Reshaping a minibinder against an HTH domain-containing protein from Ligilactobacillus

Here is our target, an HTH domain-containing protein from Ligilactobacillus: MNVLNYQLFKILTTNDSITVDRLVSELQVSKKTLQKYITSLNEELGEIAEIQEKNQKYYLKVEDYARLAKFQTHYLKTTLDFNNPLKRQAYILLMLIKSKGYMLLDDLSEYLMVSKGTINRDIKEIKLLLKDYDTTIRSVSNNGVMLESKEDCQIAFILLL

And here is the 81-residue minibinder we start from: SDVLDEVISEIKRVLLRLEKKGFVAVLVVDEDDDEYTFVIIVKNEKSDRRELIVLELDKSASDEEFRELAKDMVRLIEEVE

The site is a largely hydrophobic, mostly helical patch of the target, including L86, A90, Y91, L93, L94, I97 and L129, with charges at K98 and E125 and loops carrying Y133, F157 and L159. The binder covers it mainly with three strands. Every structure and effect we discuss comes from computation, not from experiment.

We begin with I41->F/L52->Y, which is predicted to render the binder far less potent. In the starting design, our current lead, I41 rests against the target's L86, A90 and L129, and L52 against its L93, L129 and L159. The mutant has no reliable placement. Aromatic rings may be too bulky here, though we cannot say which change is responsible.

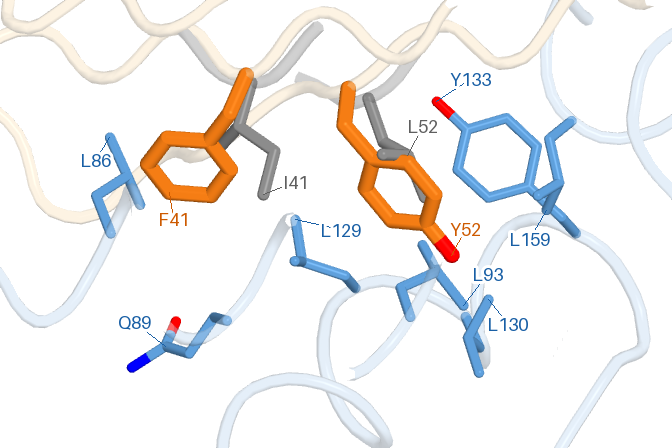
I41->F/L52->Y on the earlier pose near target L86, L93 and L129, with old side chains gray, new ones orange and target residues blue. Throughout, dashed lines are the polar contacts of just the one model drawn; the text goes by what most predictions agree on, which may be fewer bonds.

The modeled complex suggests that T37->E/R50->L greatly loosens binding versus the current lead. The binder's T37 touches the target's L94, while its R50 forms a salt bridge with E125 and lies along L129. The mutant cannot be docked with confidence. A charge beside a leucine could be costly, and so could losing the arginine.

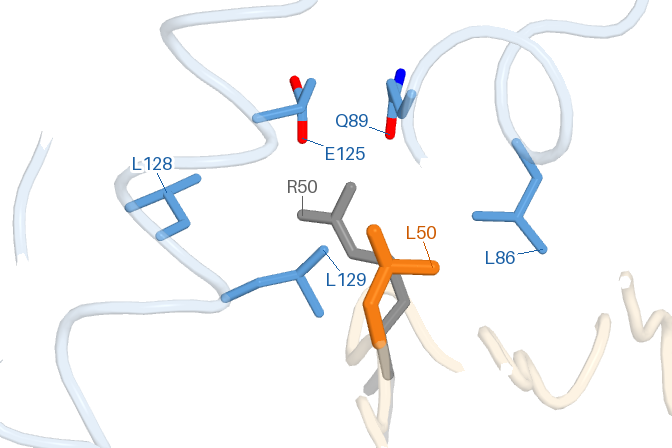
R50->L on the earlier pose, near target E125, L128 and L129.

I41->T/E51->G in the binder is expected to lower affinity sharply, and again no dependable pose emerges. Threonine brings a hydroxyl to the hydrophobic contact with the target's L86, A90 and L129. E51 only grazes the target's Y133, but glycine there may weaken the binder's third strand.

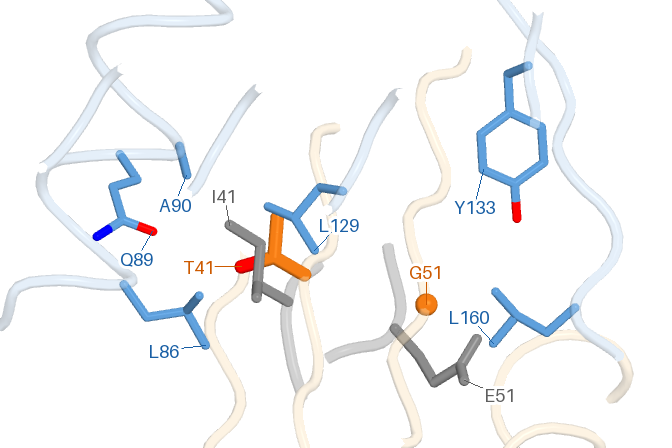
I41->T/E51->G near target L86, A90, L129 and Y133.

The V28->D variant loses a great deal of predicted affinity. V28, on the binder's first strand, sits against the target's A90 and Y91, and with aspartate the model finds no convincing complex. This change comes alone, and the likely reason is the cost of stripping water from a carboxylate to bury it on a nonpolar surface.

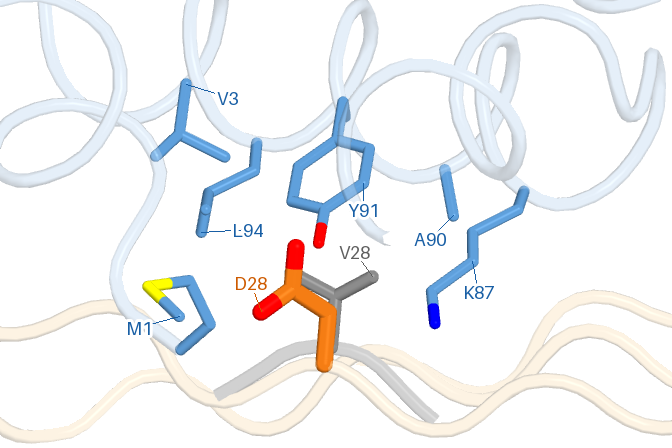
V28->D on the earlier pose, near target A90 and Y91.

Predicted binding with V28->I improves. Isoleucine meets the same target residues, A90 and Y91. It keeps valine's strand-friendly branching and adds one carbon, which probably fills the space more completely. This mutant becomes the current lead.

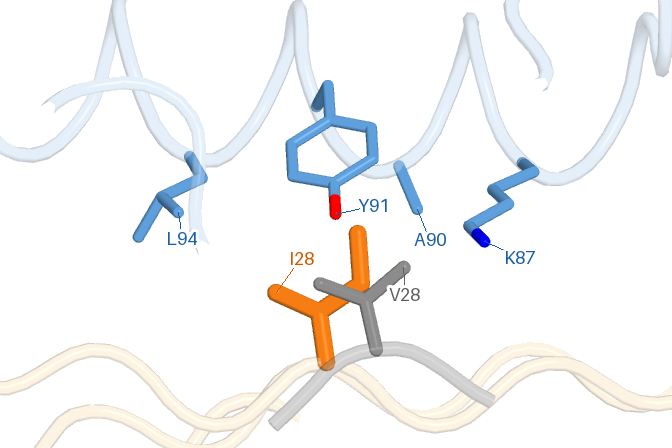
V28->I beside target A90 and Y91.

With V54->I/V80->L in place, the binder roughly matches the current lead in the model. Binder position 54 keeps the target's I97 and adds I155, while position 80, on the second helix, makes no lasting contact either way. The pose shifts, and the binder's R50 leaves E125 and L129 for a salt bridge with the target's D132. Gains and losses may cancel, and we keep neither change.

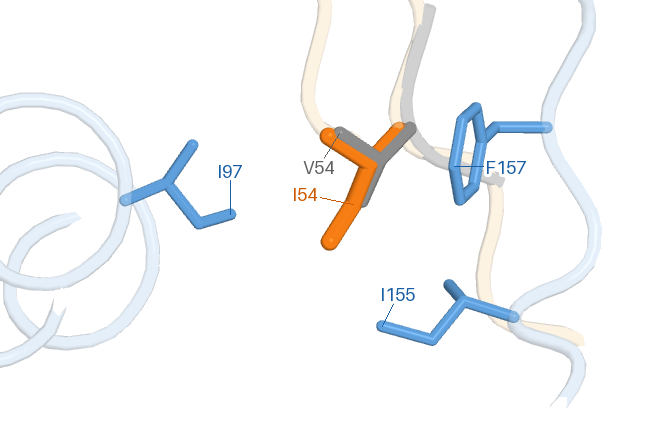
V54->I near target I97, I155 and F157, with the old binder laid onto the new pose.

L55->A/E56->Q is predicted to render the binder more potent. In the current lead, L55 has no steady partner and E56 just brushes the target's I97. Now the pose shifts: A55 lightly touches the target's L159, and Q56 makes a backbone-to-backbone hydrogen bond with L159 and leans on L160. Less bulk and less charge may let the third strand settle against this loop, though we cannot divide the credit. Both changes go forward.

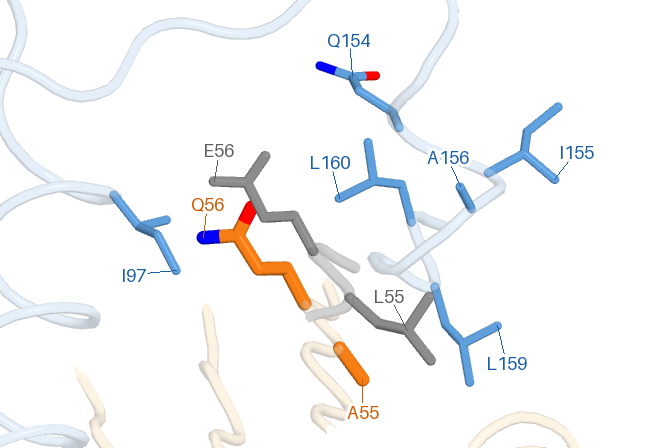
L55->A/E56->Q near target I97, L159 and L160.

The modeled complex suggests that D32->E loosens binding. D32, in a binder loop, forms a salt bridge with the target's K98. Glutamate keeps that bridge and even adds packing against the lysine, so the contacts do not explain the loss. We stay with aspartate.

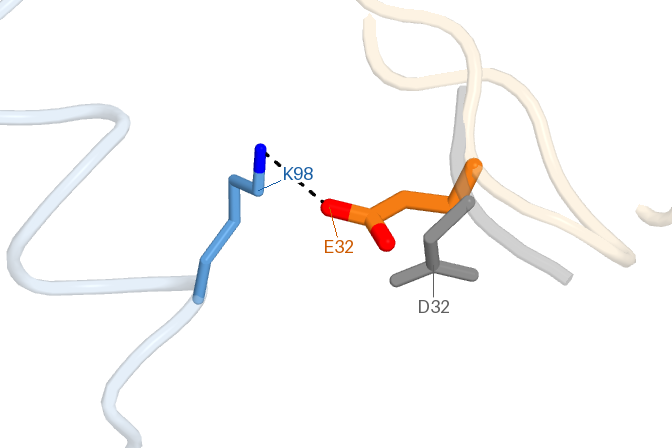
D32->E beside target K98.

D32->Y/V54->Y is expected to lower affinity. The binder's Y32 lies against the target's K98 but cannot form the salt bridge. Y54 keeps I97, gives up I158, and gains L94 and L159, including a backbone hydrogen bond to the latter. Elsewhere, the binder's T37 hydrogen-bonds to K98 and its D72 reaches L161, while D30 stops packing against K98. Perhaps the lost charge pair outweighs these additions, but the ring at 54 could also be the cause.

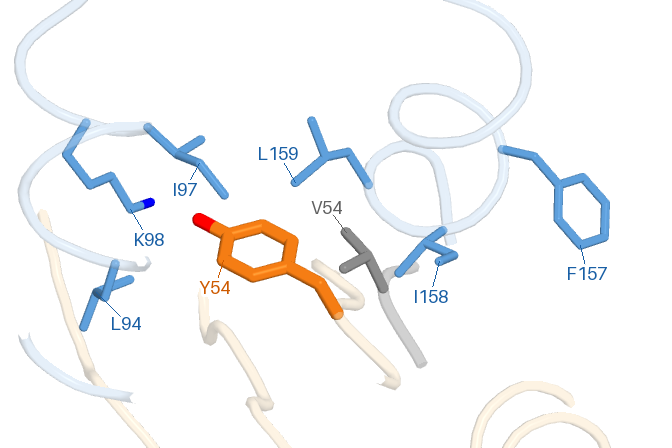
V54->Y among target L94, I97 and L159.

The V39->Y variant suffers a large drop in computed affinity. V39, on the binder's second strand, nestles against the target's A90 and L94, and the tyrosine mutant has no trustworthy pose. A large ring with a polar tip probably does not fit between this strand and the target helix.

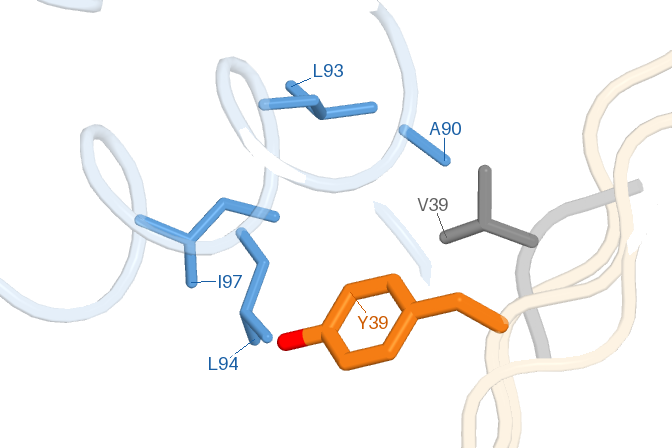
V39->Y near target A90, L93, L94 and I97.

Modeled binding with V39->I/E51->R improves. The binder's I39 keeps the target's A90 and L94 and extends to L93, while R51, like the glutamate before it, only skims Y133. The binder's L52 also gains L130, although R50 loses its bridge to E125 and D30 its packing against K98. Better hydrophobic filling is a plausible explanation, but the charge reversal at 51 may contribute. This is now the current lead.

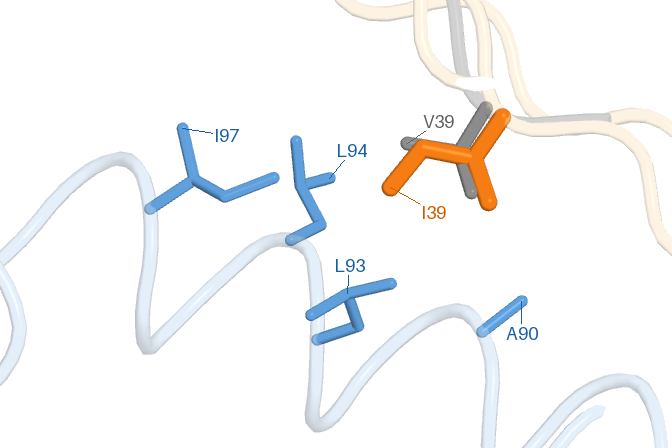
V39->I near target A90, L93 and L94.

With V26->S/L52->A in place, the binder is predicted to underperform the current lead. S26 retains valine's contacts with the target's L86 and K87 and adds a hydrogen bond to the L86 backbone. But where L52 touches the target's L93, L129, L130 and F157 and hydrogen-bonds through the backbone to Y133, alanine keeps only L129. New polar contacts from binder residues 30, 31 and 33 to the target's N2, K36 and T33 do not rescue the mutant. The emptied space at 52 is a likely cost, though serine may share the blame.

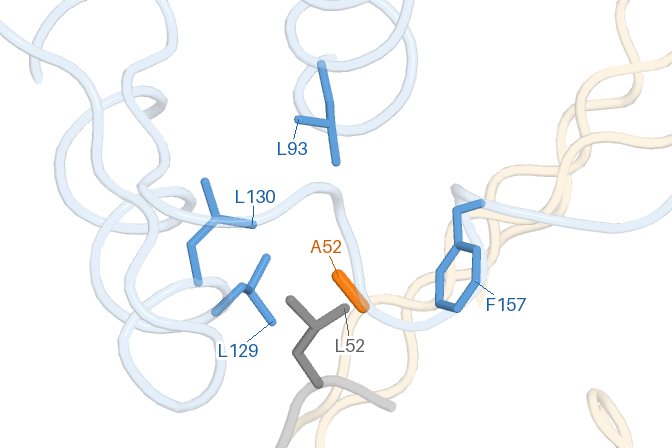
L52->A near target L93, L129, L130 and F157.

L52->F/Q56->L renders the binder much less potent, by prediction. The binder's F52 keeps the target's L93, L130 and the hydrogen bond to Y133, and now presses against Y133, but it loses L129 and F157. Position 56 trades faint contacts with I97 and L159 for an equally faint one with A156. The binder's I39 loses L93, while its E35 and T37 gain polar contacts with K98. The ring may disturb the hydrophobic fit, although its effect is not isolated.

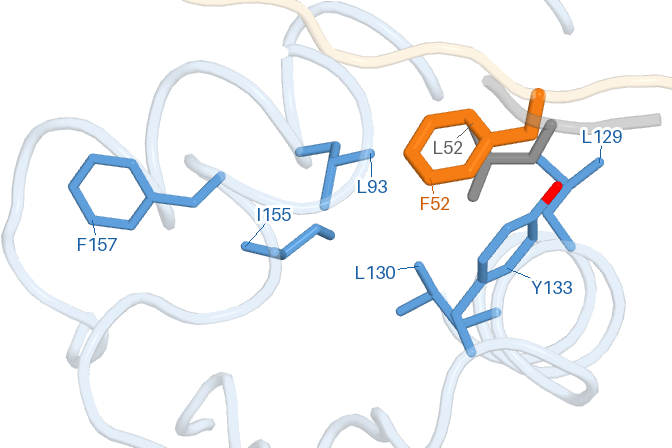
L52->F among target L93, L129, L130 and Y133.

The modeled complex suggests that L57->I does not appreciably change binding. Neither side chain at this third-strand position holds a steady contact with the target, which fits a neutral result. The current lead stands.

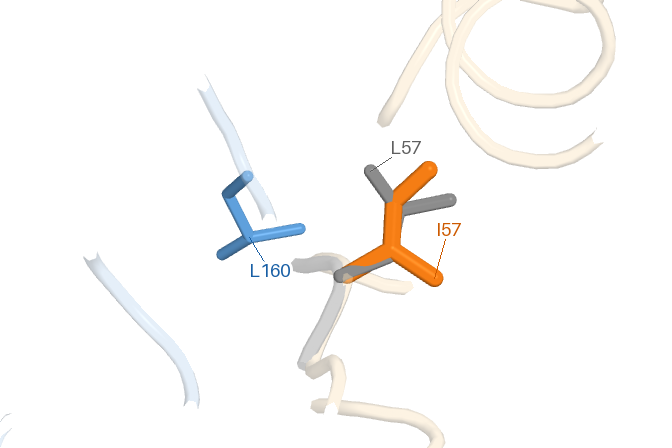
L57->I near target L160, with the old binder laid onto the new pose.

L69->M is expected to leave affinity intact. On the binder's second helix, L69 only glances off the target's I158 and L161. Flexible methionine settles against L159, and the binder's V54 picks up I158, but these contacts bring no clear benefit and we keep leucine.

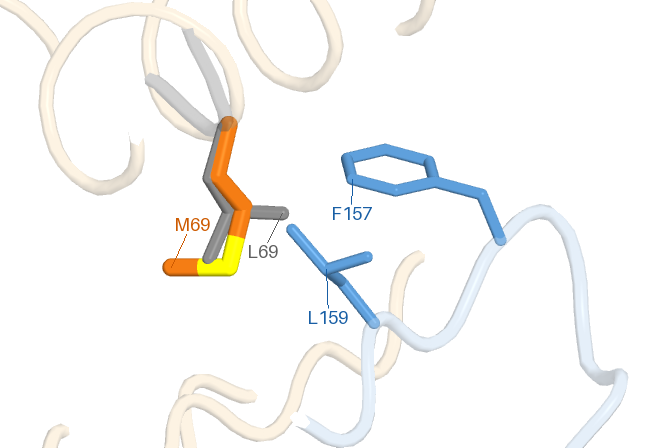
L69->M near target F157 and L159, with the old binder laid onto the new pose.

The I53->Y/D72->S variant keeps about the same predicted affinity. Binder position 53 has no regular partner before or after, and position 72 exchanges packing against the target's I158 for a slight touch of L159. The binder's T37 gains a hydrogen bond to K98, R50 regains E125 and V54 meets I158, while L52 loses L130. The trade appears even, and neither change is kept.

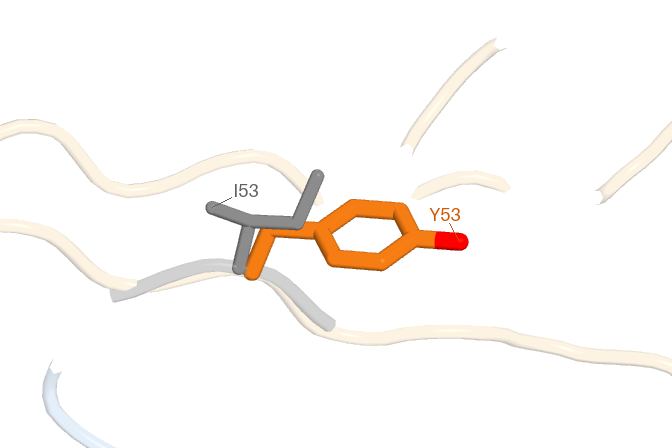
I53->Y, with the old binder laid onto the new pose and no target residue close enough to draw.

Our best design therefore carries V28->I/V39->I/E51->R/L55->A/E56->Q, and is predicted to bind far better than the start, with a confidently modeled interface: SDVLDEVISEIKRVLLRLEKKGFVAVLIVDEDDDEYTFIIIVKNEKSDRRRLIVAQLDKSASDEEFRELAKDMVRLIEEVE

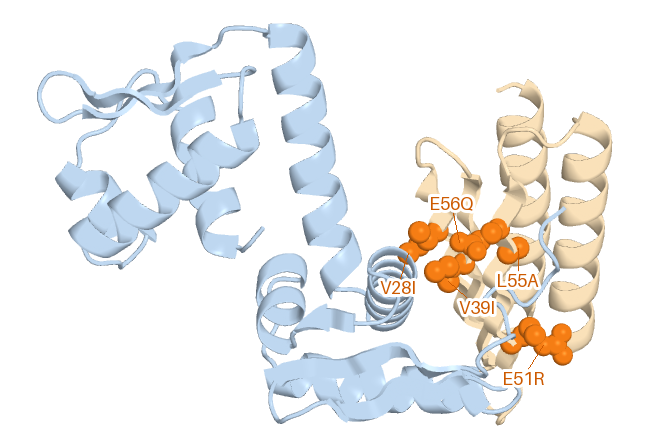
The final complex, with the target pale blue, the binder pale orange and the changed side chains as orange spheres.

So what does this target want? The predictions favor a continuous face of medium-sized aliphatic side chains. The binder's V24 and V26 cover the target's L86, I28 meets A90 and Y91, I39 spans A90, L93 and L94, and I41 links L86 and A90 to L129. L52 gathers L93, L129, L130 and F157, with V54 alongside on I97 and F157. Isoleucine is favored over valine at 28 and, less certainly, at 39. Alanine at 55 and glutamine at 56 are favored as a pair, although neither holds a firm contact in the final model.

Around that face, the models place the binder's D30 and D32 against the target's K98, preferring aspartate to glutamate at 32. Its K43 pairs with E125, and its R50 lies along L129 and hydrogen-bonds to the L128 backbone. Conservative swaps at 57 and 69 make little difference.

The predictions argue against aspartate at 28 and tyrosine at 39. With less certainty, because those changes came in pairs, they also argue against aromatic or smaller side chains at 41 and 52. What they reward is modest growth of a hydrophobic side chain that already fits, and an added contact alone is no guarantee of a better result.